# Nanobody mutations against a KTSC domain-containing protein

Target, a KTSC domain-containing protein from Negativicutes: MELIKVTSSNVAAIGYENGIIEVHFHNGWAYQYPNCNQKIFNDFLNAPSKGQFVHQVLKGHNEVRIL

Starting nanobody (VHH), numbered sequentially along the chain: EVQLLESGGGLVQAGDSLRLSCAASGRTSSLSSMGWFRQAPGKEREFVAAIIFIIETAYYADSVKGRFTISRDNAKNTVYLQMNSLKPEDTAIYYCAASEKLRTSLLRNPEGYDYWGQGTQVTVSS

Folding the sequences together gives this model.
Amino acid sequence: MELIKVTSSNVAAIGYENGIIEVHFHNGWAYQYPNCNQKIFNDFLNAPSKGQFVHQVLKGHNEVRIL
Amino acid sequence: EVQLLESGGGLVQAGDSLRLSCAASGRTSSLSSMGWFRQAPGKEREFVAAIIFIIETAYYADSVKGRFTISRDNAKNTVYLQMNSLKPEDTAIYYCAASEKLRTSLLRNPEGYDYWGQGTQVTVSS
């Protein structure tokens, strides 16, 4: 998966591949959010707060902590 | 194609420090991560440390946290493993590994890496 570095207090980088959004946090944790799509990821890229987007939109996608 | 060359191994006493280097050459701009693994006689290759380049974040095996530090130099073609407070159980062949495609769920697993060095021996005597 290719990561894109973002400007955020909580989120360091984000990526998307095959319906899965991957989020890397500044504390070193990483999560995968399945059951996503390109439109959700584009909305994520453009969100004014990446942290709020994770909490309000991505939570509940059967996410798994991978790091 | 990427080639990895480890150096800095040797024989030391418990409590000593040692610094390993891994120089990458070839198509190094395509690399997304590098790591260190080790293998003691009769054991499987185990994860030691890794760094994800774009976020500059390091990850460690629990057994080495607080004692070992992985870092990357400004040229971005060499990673280091600073090993402090060495113990006899750290005795192993240390391997450098690198990956072009980031396989985040396999960061701590040998299958996550595309390129491997030949290894450098570290022996810690009591």
């Amino acid at each position: 998966m290719e990561l894109i570095k973002v400007t955020s207090s909580n989120v360091a980088a984000i990526g998307y591949e095959n319906g899965i959004i991957e989020v890397h946090f500044h504390n070193g944790w990483a999560y995968q959010y399945p059951n996503c799509n390109q439109k959700i990821f584009n909305d994520f890229l453009n969100a004014p707060s990446k942290g709020q987007f994770v909490h309000q939109v991505l939570k509940g996608h059967n996410e798994v902590r991978i790091l | 194609e990427v080639q990895l060359l480890e150096s800095g191994g040797g024989l030391v006493q418990a409590g000593d420090s040692l610094r390993l280097s891994c120089a990458a050459s070839g198509r190094t701009s395509s690399l997304s991560s590098m790591g260190w693994f080790r293998q003691a006689p009769g054991k499987e290759r185990e994860f030691v440390a890794a760094i994800i380049f774009i976020i500059e974040t390091a990850y460690y095996a629990d057994s080495v946290k607080g004692r070992f530090t992985i870092s990357r130099d400004n040229a971005k073609n060499t990673v280091y493993l600073q090993m402090n407070s060495l113990k006899p159980e750290d005795t192993a062949i240390y391997y450098c590994a690198a990956s072009e495609k980031l396989r985040t769920s396999l960061l701590r697993n040998p299958e996550g890496y595309d390129y491997w060095g030949q290894g450098t021996q570290v022996t810690v005597s009591s």

Every structure and outcome here is a computed prediction, and none comes from an experiment.

## Around target Gln32, Leu3, His24 and Glu22

Step 1 makes S105R in the nanobody's CDR3, which is computed to be favorable relative to the starting design. Ser105 only grazes target Ile66, whereas Arg105 lies against Ile66 and Gln32 and forms a hydrogen bond with Gln32. Arginine has a nonpolar stem as well as a polar tip, and the fuller contact with Ile66 is a plausible source of the gain. This design becomes the reference for the next comparison.

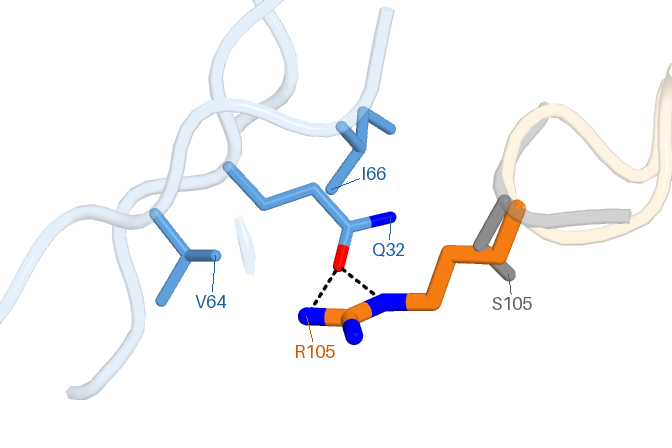
S105R beside target Gln32, Val64 and Ile66, with the old side chain in gray, the new one in orange and target residues in blue. Throughout, dashed lines are the polar contacts of just the one model drawn; the text counts only contacts that most of the models share.

In step 2, the CDR3 mutation L102V is computed to be unfavorable. Like leucine, valine forms a backbone-to-backbone hydrogen bond with target Met1 and rests against Leu3. Elsewhere, binder Thr104 gains contact with target His24, but binder Lys101 loses its salt bridge to target Glu17. The shorter side chain may seat the loop a little differently. Leu102 stays.

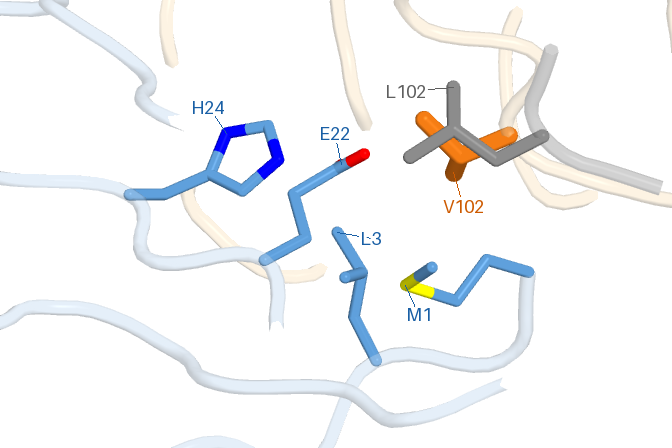
L102V with target Met1, Leu3, Glu22 and His24.

Step 3 tries I52L in CDR2, and the computed effect is unfavorable. Ile52 brushes target His24 and Leu67, while Leu52 brushes only His24. So faint a contact explains little, though moving the side chain's branch point might affect how the loop is supported. The reference is unchanged.

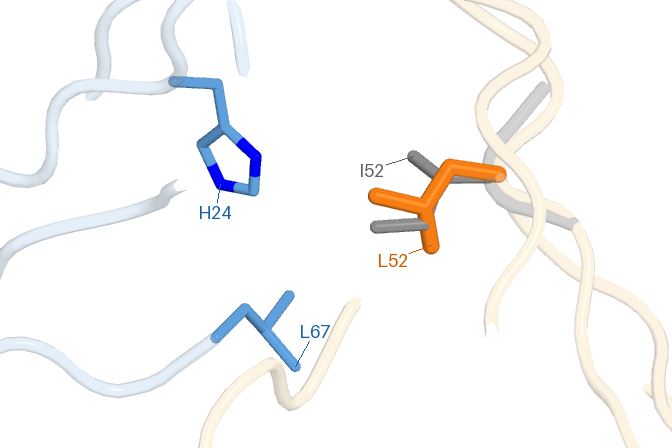
I52L near target His24 and Leu67.

T104K, in CDR3, is step 4 and is computed to be strongly unfavorable. Thr104 donates a hydrogen bond to target Glu22 and nestles among Glu22, Ile66 and Leu67. With lysine, the complex cannot be modelled reliably, so there are no new contacts to read. A positive charge might seem a good partner for Glu22, but the site probably lacks room for so long a side chain. Threonine is retained.

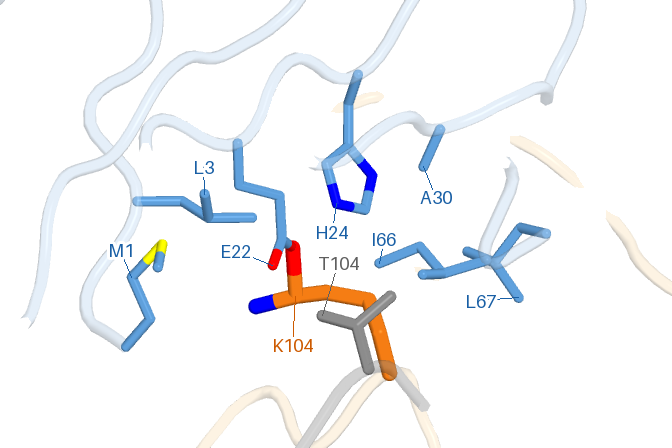
T104K among target residues including Glu22, His24, Ile66 and Leu67.

## From target Ala12 to the C-terminal strand

Step 5 shortens a CDR2 side chain with I55V, a mutation computed to be favorable. Ile55 contacts target Ala12 and His24, and Val55 keeps only Ala12. The contacts alone do not explain the gain. Valine has the same branched, nonpolar character with one carbon fewer, so it may fit more comfortably against this strand. Val55 joins Arg105 in the reference.

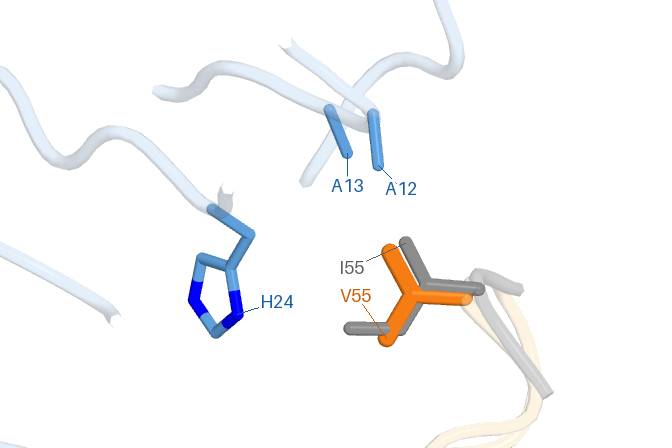
I55V beside target Ala12, Ala13 and His24.

Step 6 combines S33N in CDR1 with R108F in CDR3, and together they are computed to be favorable. Neither serine nor asparagine at 33 engages the target consistently. Arg108 only skims target Ile66 and Leu67, while Phe108 settles against Leu67. An aromatic ring is a natural partner for that leucine, but the gain belongs to the pair, since neither mutation is tested alone. Both are carried forward.

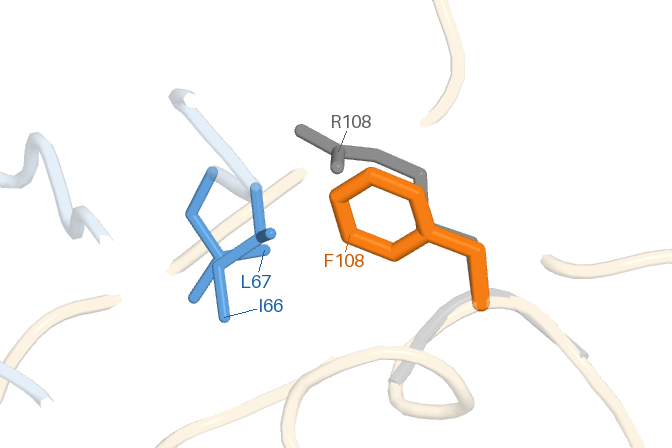
R108F next to target Ile66 and Leu67.

Two CDR2 mutations, I52V and I54S, make up step 7, whose computed outcome is strongly unfavorable. Val52 gives up the light contact that isoleucine has with target His24 and Leu67. In the reference, Ile54 lies along Leu3, Ile4 and Lys5 of the target's N-terminal loop, whereas Ser54 hardly reaches Leu3 and Lys5. Lost nonpolar contact is a likely cause, though the two effects cannot be separated. Both isoleucines stay.

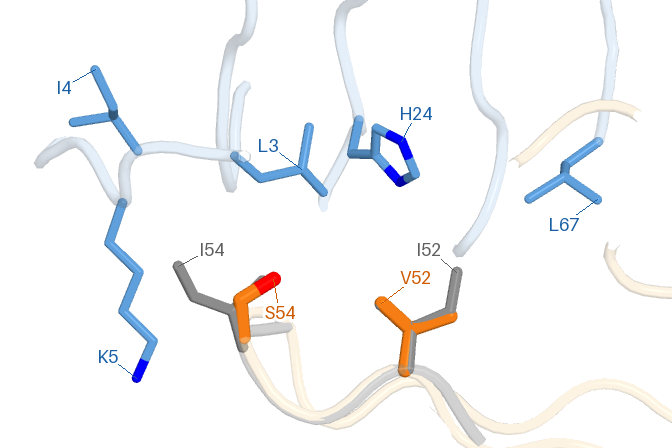
I54S and I52V with target Leu3, Ile4, Lys5, His24 and Leu67.

Step 8 returns to CDR3 with R105V, which is computed to be about neutral. Valine loses the hydrogen bond and the packing with target Gln32 but stays against Ile66. This suggests that the Gln32 bond is dispensable, and that covering Ile66, which the original serine scarcely does, matters more. The reference keeps Arg105.

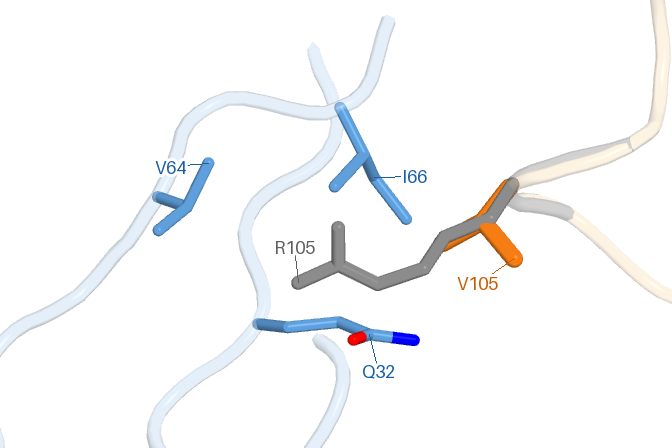
R105V beside target Gln32, Val64 and Ile66.

For Y59W in CDR2, step 9, the computed result is unfavorable. Tyr59 sits against target Gly28 and Leu67 and forms a hydrogen bond to the Gly28 backbone. Tryptophan contacts the same residues without that bond, and binder Val55 loses touch with target Ala12. Tyrosine seems to suit this spot by pairing a ring of moderate size with a well-placed hydroxyl, and it is kept.

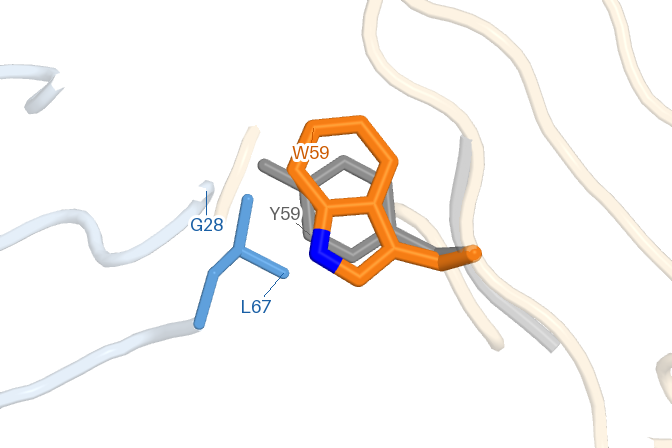
Y59W against target Gly28 and Leu67.

## Target Glu22 and the N-terminal loop

Step 10 introduces T104R in CDR3 and is computed to be strongly unfavorable. As with lysine, no trustworthy model of the complex emerges. Threonine's compact shape lets it bond to target Glu22 while lying close to Ile66 and Leu67, and arginine is probably too long to take its place. The mutation is dropped.

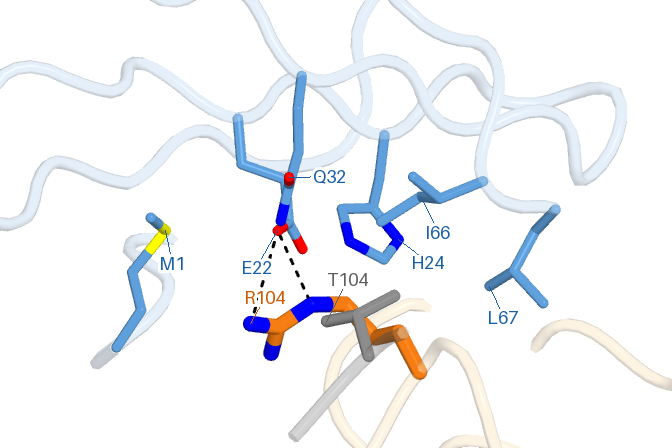
T104R among target residues including Glu22, Gln32, Ile66 and Leu67.

In step 11, L102F in CDR3 has a strongly unfavorable computed effect. Phe102 preserves the backbone hydrogen bond to target Met1 and the contact with Leu3, and it also reaches His24. Nothing in these contacts accounts for the penalty. Since both smaller valine and larger phenylalanine do worse, the site may be selective for leucine's shape. Leucine remains.

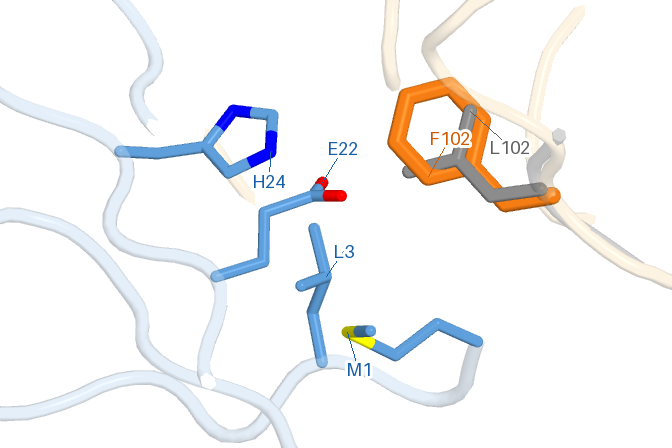
L102F with target Met1, Leu3, Glu22 and His24.

Step 12 pairs I54R in CDR2 with K101R in CDR3, a combination computed to be strongly unfavorable. Arg54 trades isoleucine's packing along target Leu3, Ile4 and Lys5 for contact and a salt bridge with Glu2, plus a hydrogen bond to the Leu3 backbone. Arg101 loses lysine's salt bridge to target Glu17 and finds no lasting partner.

The nanobody also shifts on the target. Its Val55 moves from Ala12 to the stretch that Ile54 covers in the reference, its Tyr59 loses the bond to Gly28, and its Leu102 loses the backbone bond to Met1. The new polar contacts apparently cannot offset this rearrangement, which cannot be assigned to either mutation alone. Neither is kept.

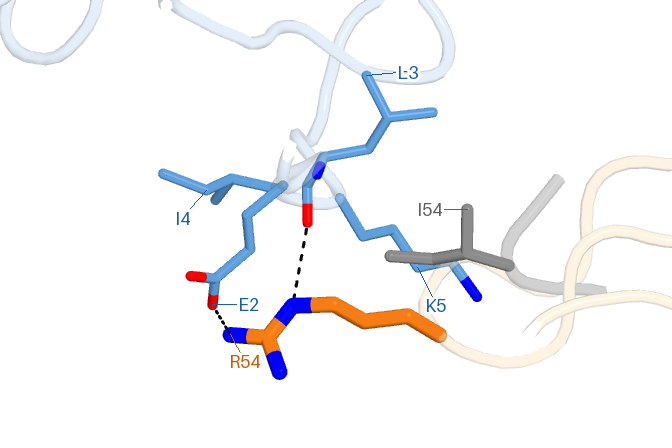
I54R beside target Glu2, Leu3, Ile4 and Lys5.

The CDR3 mutation L102R, step 13, is computed to be strongly unfavorable. Arg102 lies against target Met1 and Leu3 and bonds to the Met1 backbone, but leucine's backbone-to-backbone pairing is gone. The salt bridge between binder Lys101 and target Glu17 also disappears. A long, charged side chain appears to be a poor match for this nonpolar spot, and the reference stands.

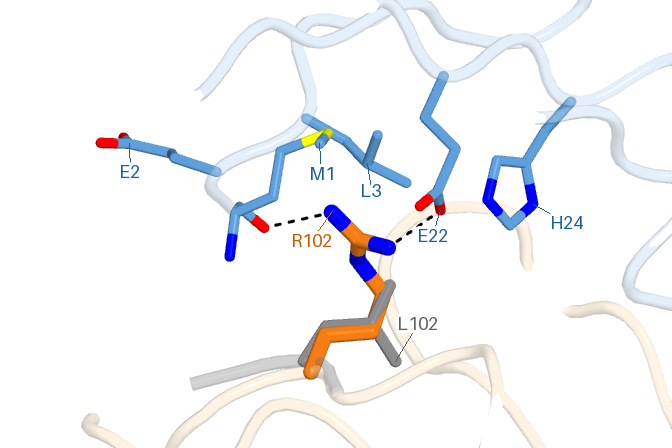
L102R with target Met1, Glu2, Leu3, Glu22 and His24.

Step 14 makes I54F in CDR2, and its computed effect is strongly unfavorable. Phe54 retains the contacts with target Leu3, Ile4 and Lys5, extends to Ala13, and forms a hydrogen bond to Lys5 through its own backbone. Meanwhile, binder Val55 leaves target Ala12 and binder Lys101 loses its salt bridge to Glu17. The ring may win its local contacts by displacing the rest of the interface. Ile54 is retained.

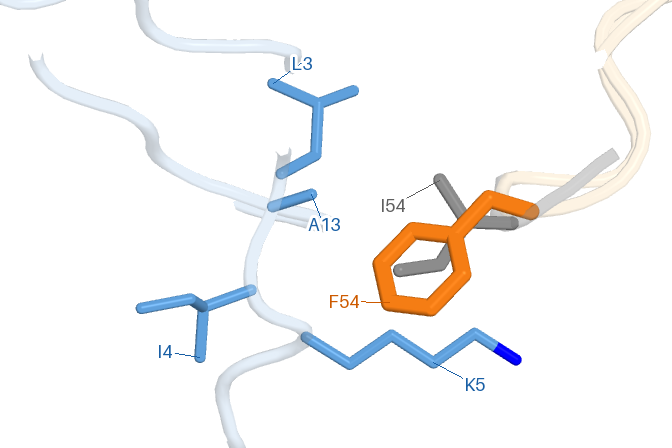
I54F against target Leu3, Ile4, Lys5 and Ala13.

I54S in CDR2 and L107I in CDR3 come together in step 15 and are computed to be strongly unfavorable. Ser54 again makes only glancing contact with target Leu3 and Lys5. Leu107 rests against target Leu67, which Ile107 only just reaches. Both pairs containing I54S fare badly, which points toward position 54, although serine is never tested there alone. Both mutations are discarded.

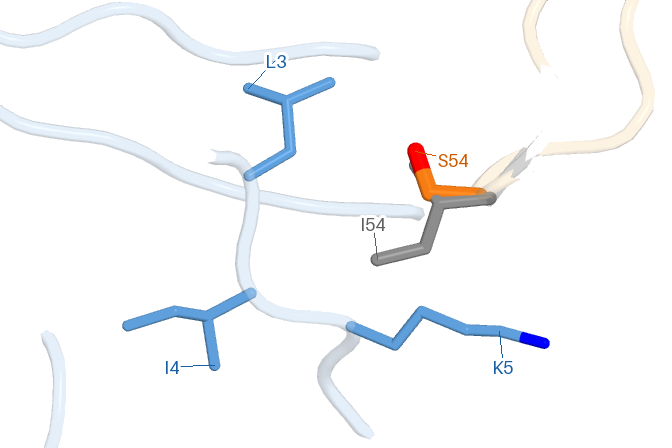
I54S near target Leu3, Ile4 and Lys5.

## CDR3 and Tyr59 across the target face

Step 16 makes K101N and R105D, both in CDR3, with an unfavorable computed outcome. Asn101 cannot form lysine's salt bridge to target Glu17 and has no persistent contact. Asp105 loses the bond to target Gln32 and only grazes Ile66, much like the starting serine. Either loss could matter, as could removing positive charge from a loop that faces Glu17 and Glu22. Lys101 and Arg105 stay.

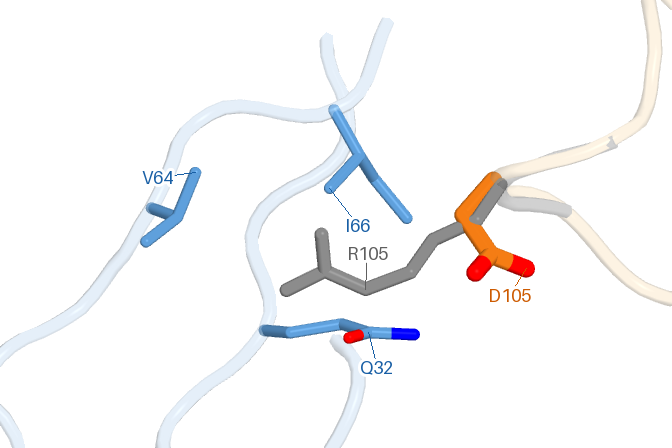
R105D beside target Gln32, Val64 and Ile66.

In step 17, Y59R in CDR2 and L102Q in CDR3 are jointly computed to be unfavorable. Arg59 keeps a hydrogen bond to the target's Gly28 backbone and the contact with Leu67, but no longer lies against Gly28. Gln102 preserves the backbone bond to target Met1 and the contact with Leu3, while binder Lys101 loses its salt bridge to Glu17. More polar, flexible side chains may fit these surfaces less closely, though the share of each is unknown. The reference does not change.

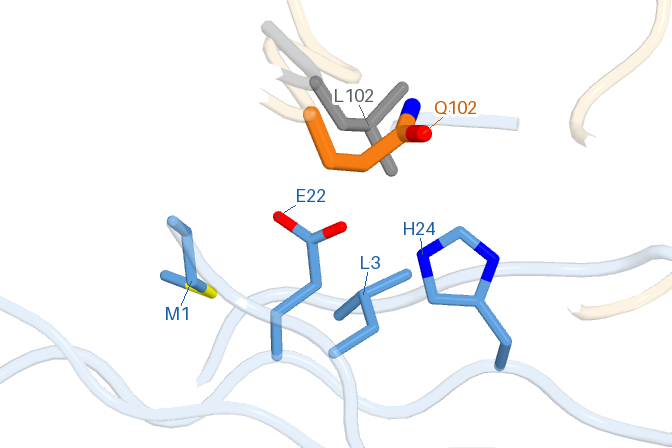
L102Q with target Met1, Leu3, Glu22 and His24.

Step 18, T104M in CDR3, is computed to be strongly unfavorable. The placement of the nanobody is too uncertain for its contacts to be described. Methionine is uncharged, so positive charge cannot be the whole explanation for the lysine and arginine results. All three are longer than threonine and lack its hydroxyl for target Glu22, so size, the lost bond or both may be responsible. Thr104 stays.

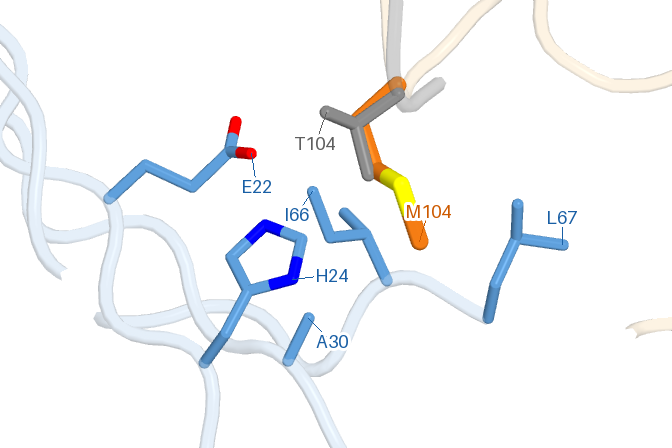
T104M among target Glu22, His24, Ala30, Ile66 and Leu67.

Step 19 joins L102P and G112A in CDR3, and the pair is computed to be strongly unfavorable. Pro102 keeps the backbone bond to target Met1 and contacts both Met1 and Leu3, while binder Thr104 gains contact with target His24. Position 112 stays clear of any regular contact as either glycine or alanine. The contacts do not explain the result, but both mutations restrict the backbone and could strain the loop. Neither is adopted.

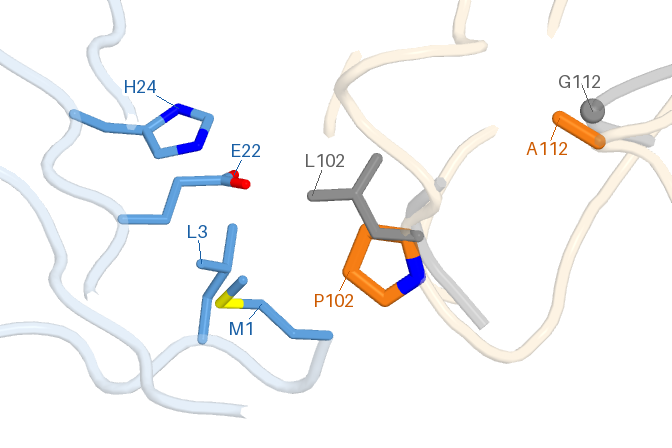
L102P and G112A, shown with target Met1, Leu3, Glu22 and His24.

## The whole interface

The best design overall is the reference established in step 6, carrying S33N, I55V, S105R and R108F. It is computed to be much more favorable than the starting nanobody, and its interface is predicted with confidence.

Final sequence: EVQLLESGGGLVQAGDSLRLSCAASGRTSSLSNMGWFRQAPGKEREFVAAIIFIVETAYYADSVKGRFTISRDNAKNTVYLQMNSLKPEDTAIYYCAASEKLRTRLLFNPEGYDYWGQGTQVTVSS

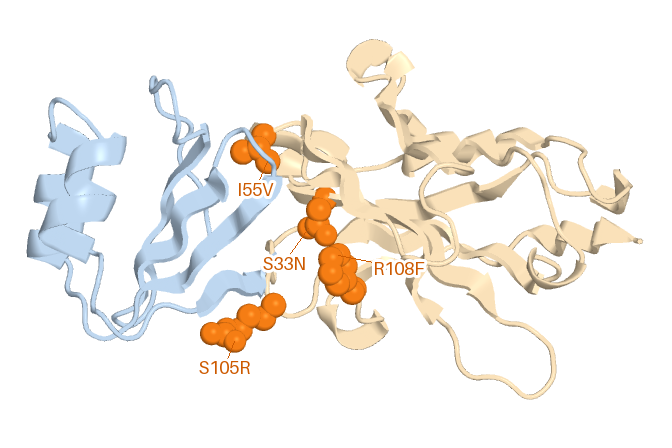
The final complex, with the target in pale blue, the nanobody in pale orange and the side chains that differ from the start as orange spheres.

The predictions favor a binder that covers the target's N-terminal loop and its Ile66 and Leu67 with closely fitted nonpolar side chains. Binder Ile54 suits the stretch from Leu3 to Lys5, and Val55 is preferred to isoleucine beside Ala12. Leu102 suits target Leu3 while its backbone pairs with Met1. At the other end of the target chain, Leu107 and Phe108 cover Leu67, although Phe108 is only tested together with Asn33. Position 105 does well with a side chain that lies against Ile66, whether arginine or valine.

The favored polar contacts are small Thr104 bonded to target Glu22, Tyr59 bonded to the Gly28 backbone, and probably Lys101 paired with Glu17, a salt bridge missing from several unfavorable designs.

The predictions argue most strongly against long side chains at binder position 104, phenylalanine at 54 or 102, and arginine at 102. They also disfavor valine at 102, leucine at 52 and tryptophan at 59. Combinations with a polar residue at 54 or a more constrained CDR3 backbone fare poorly too. On this target, an added contact is a weak reason to expect improvement, especially when it comes at the expense of contacts elsewhere.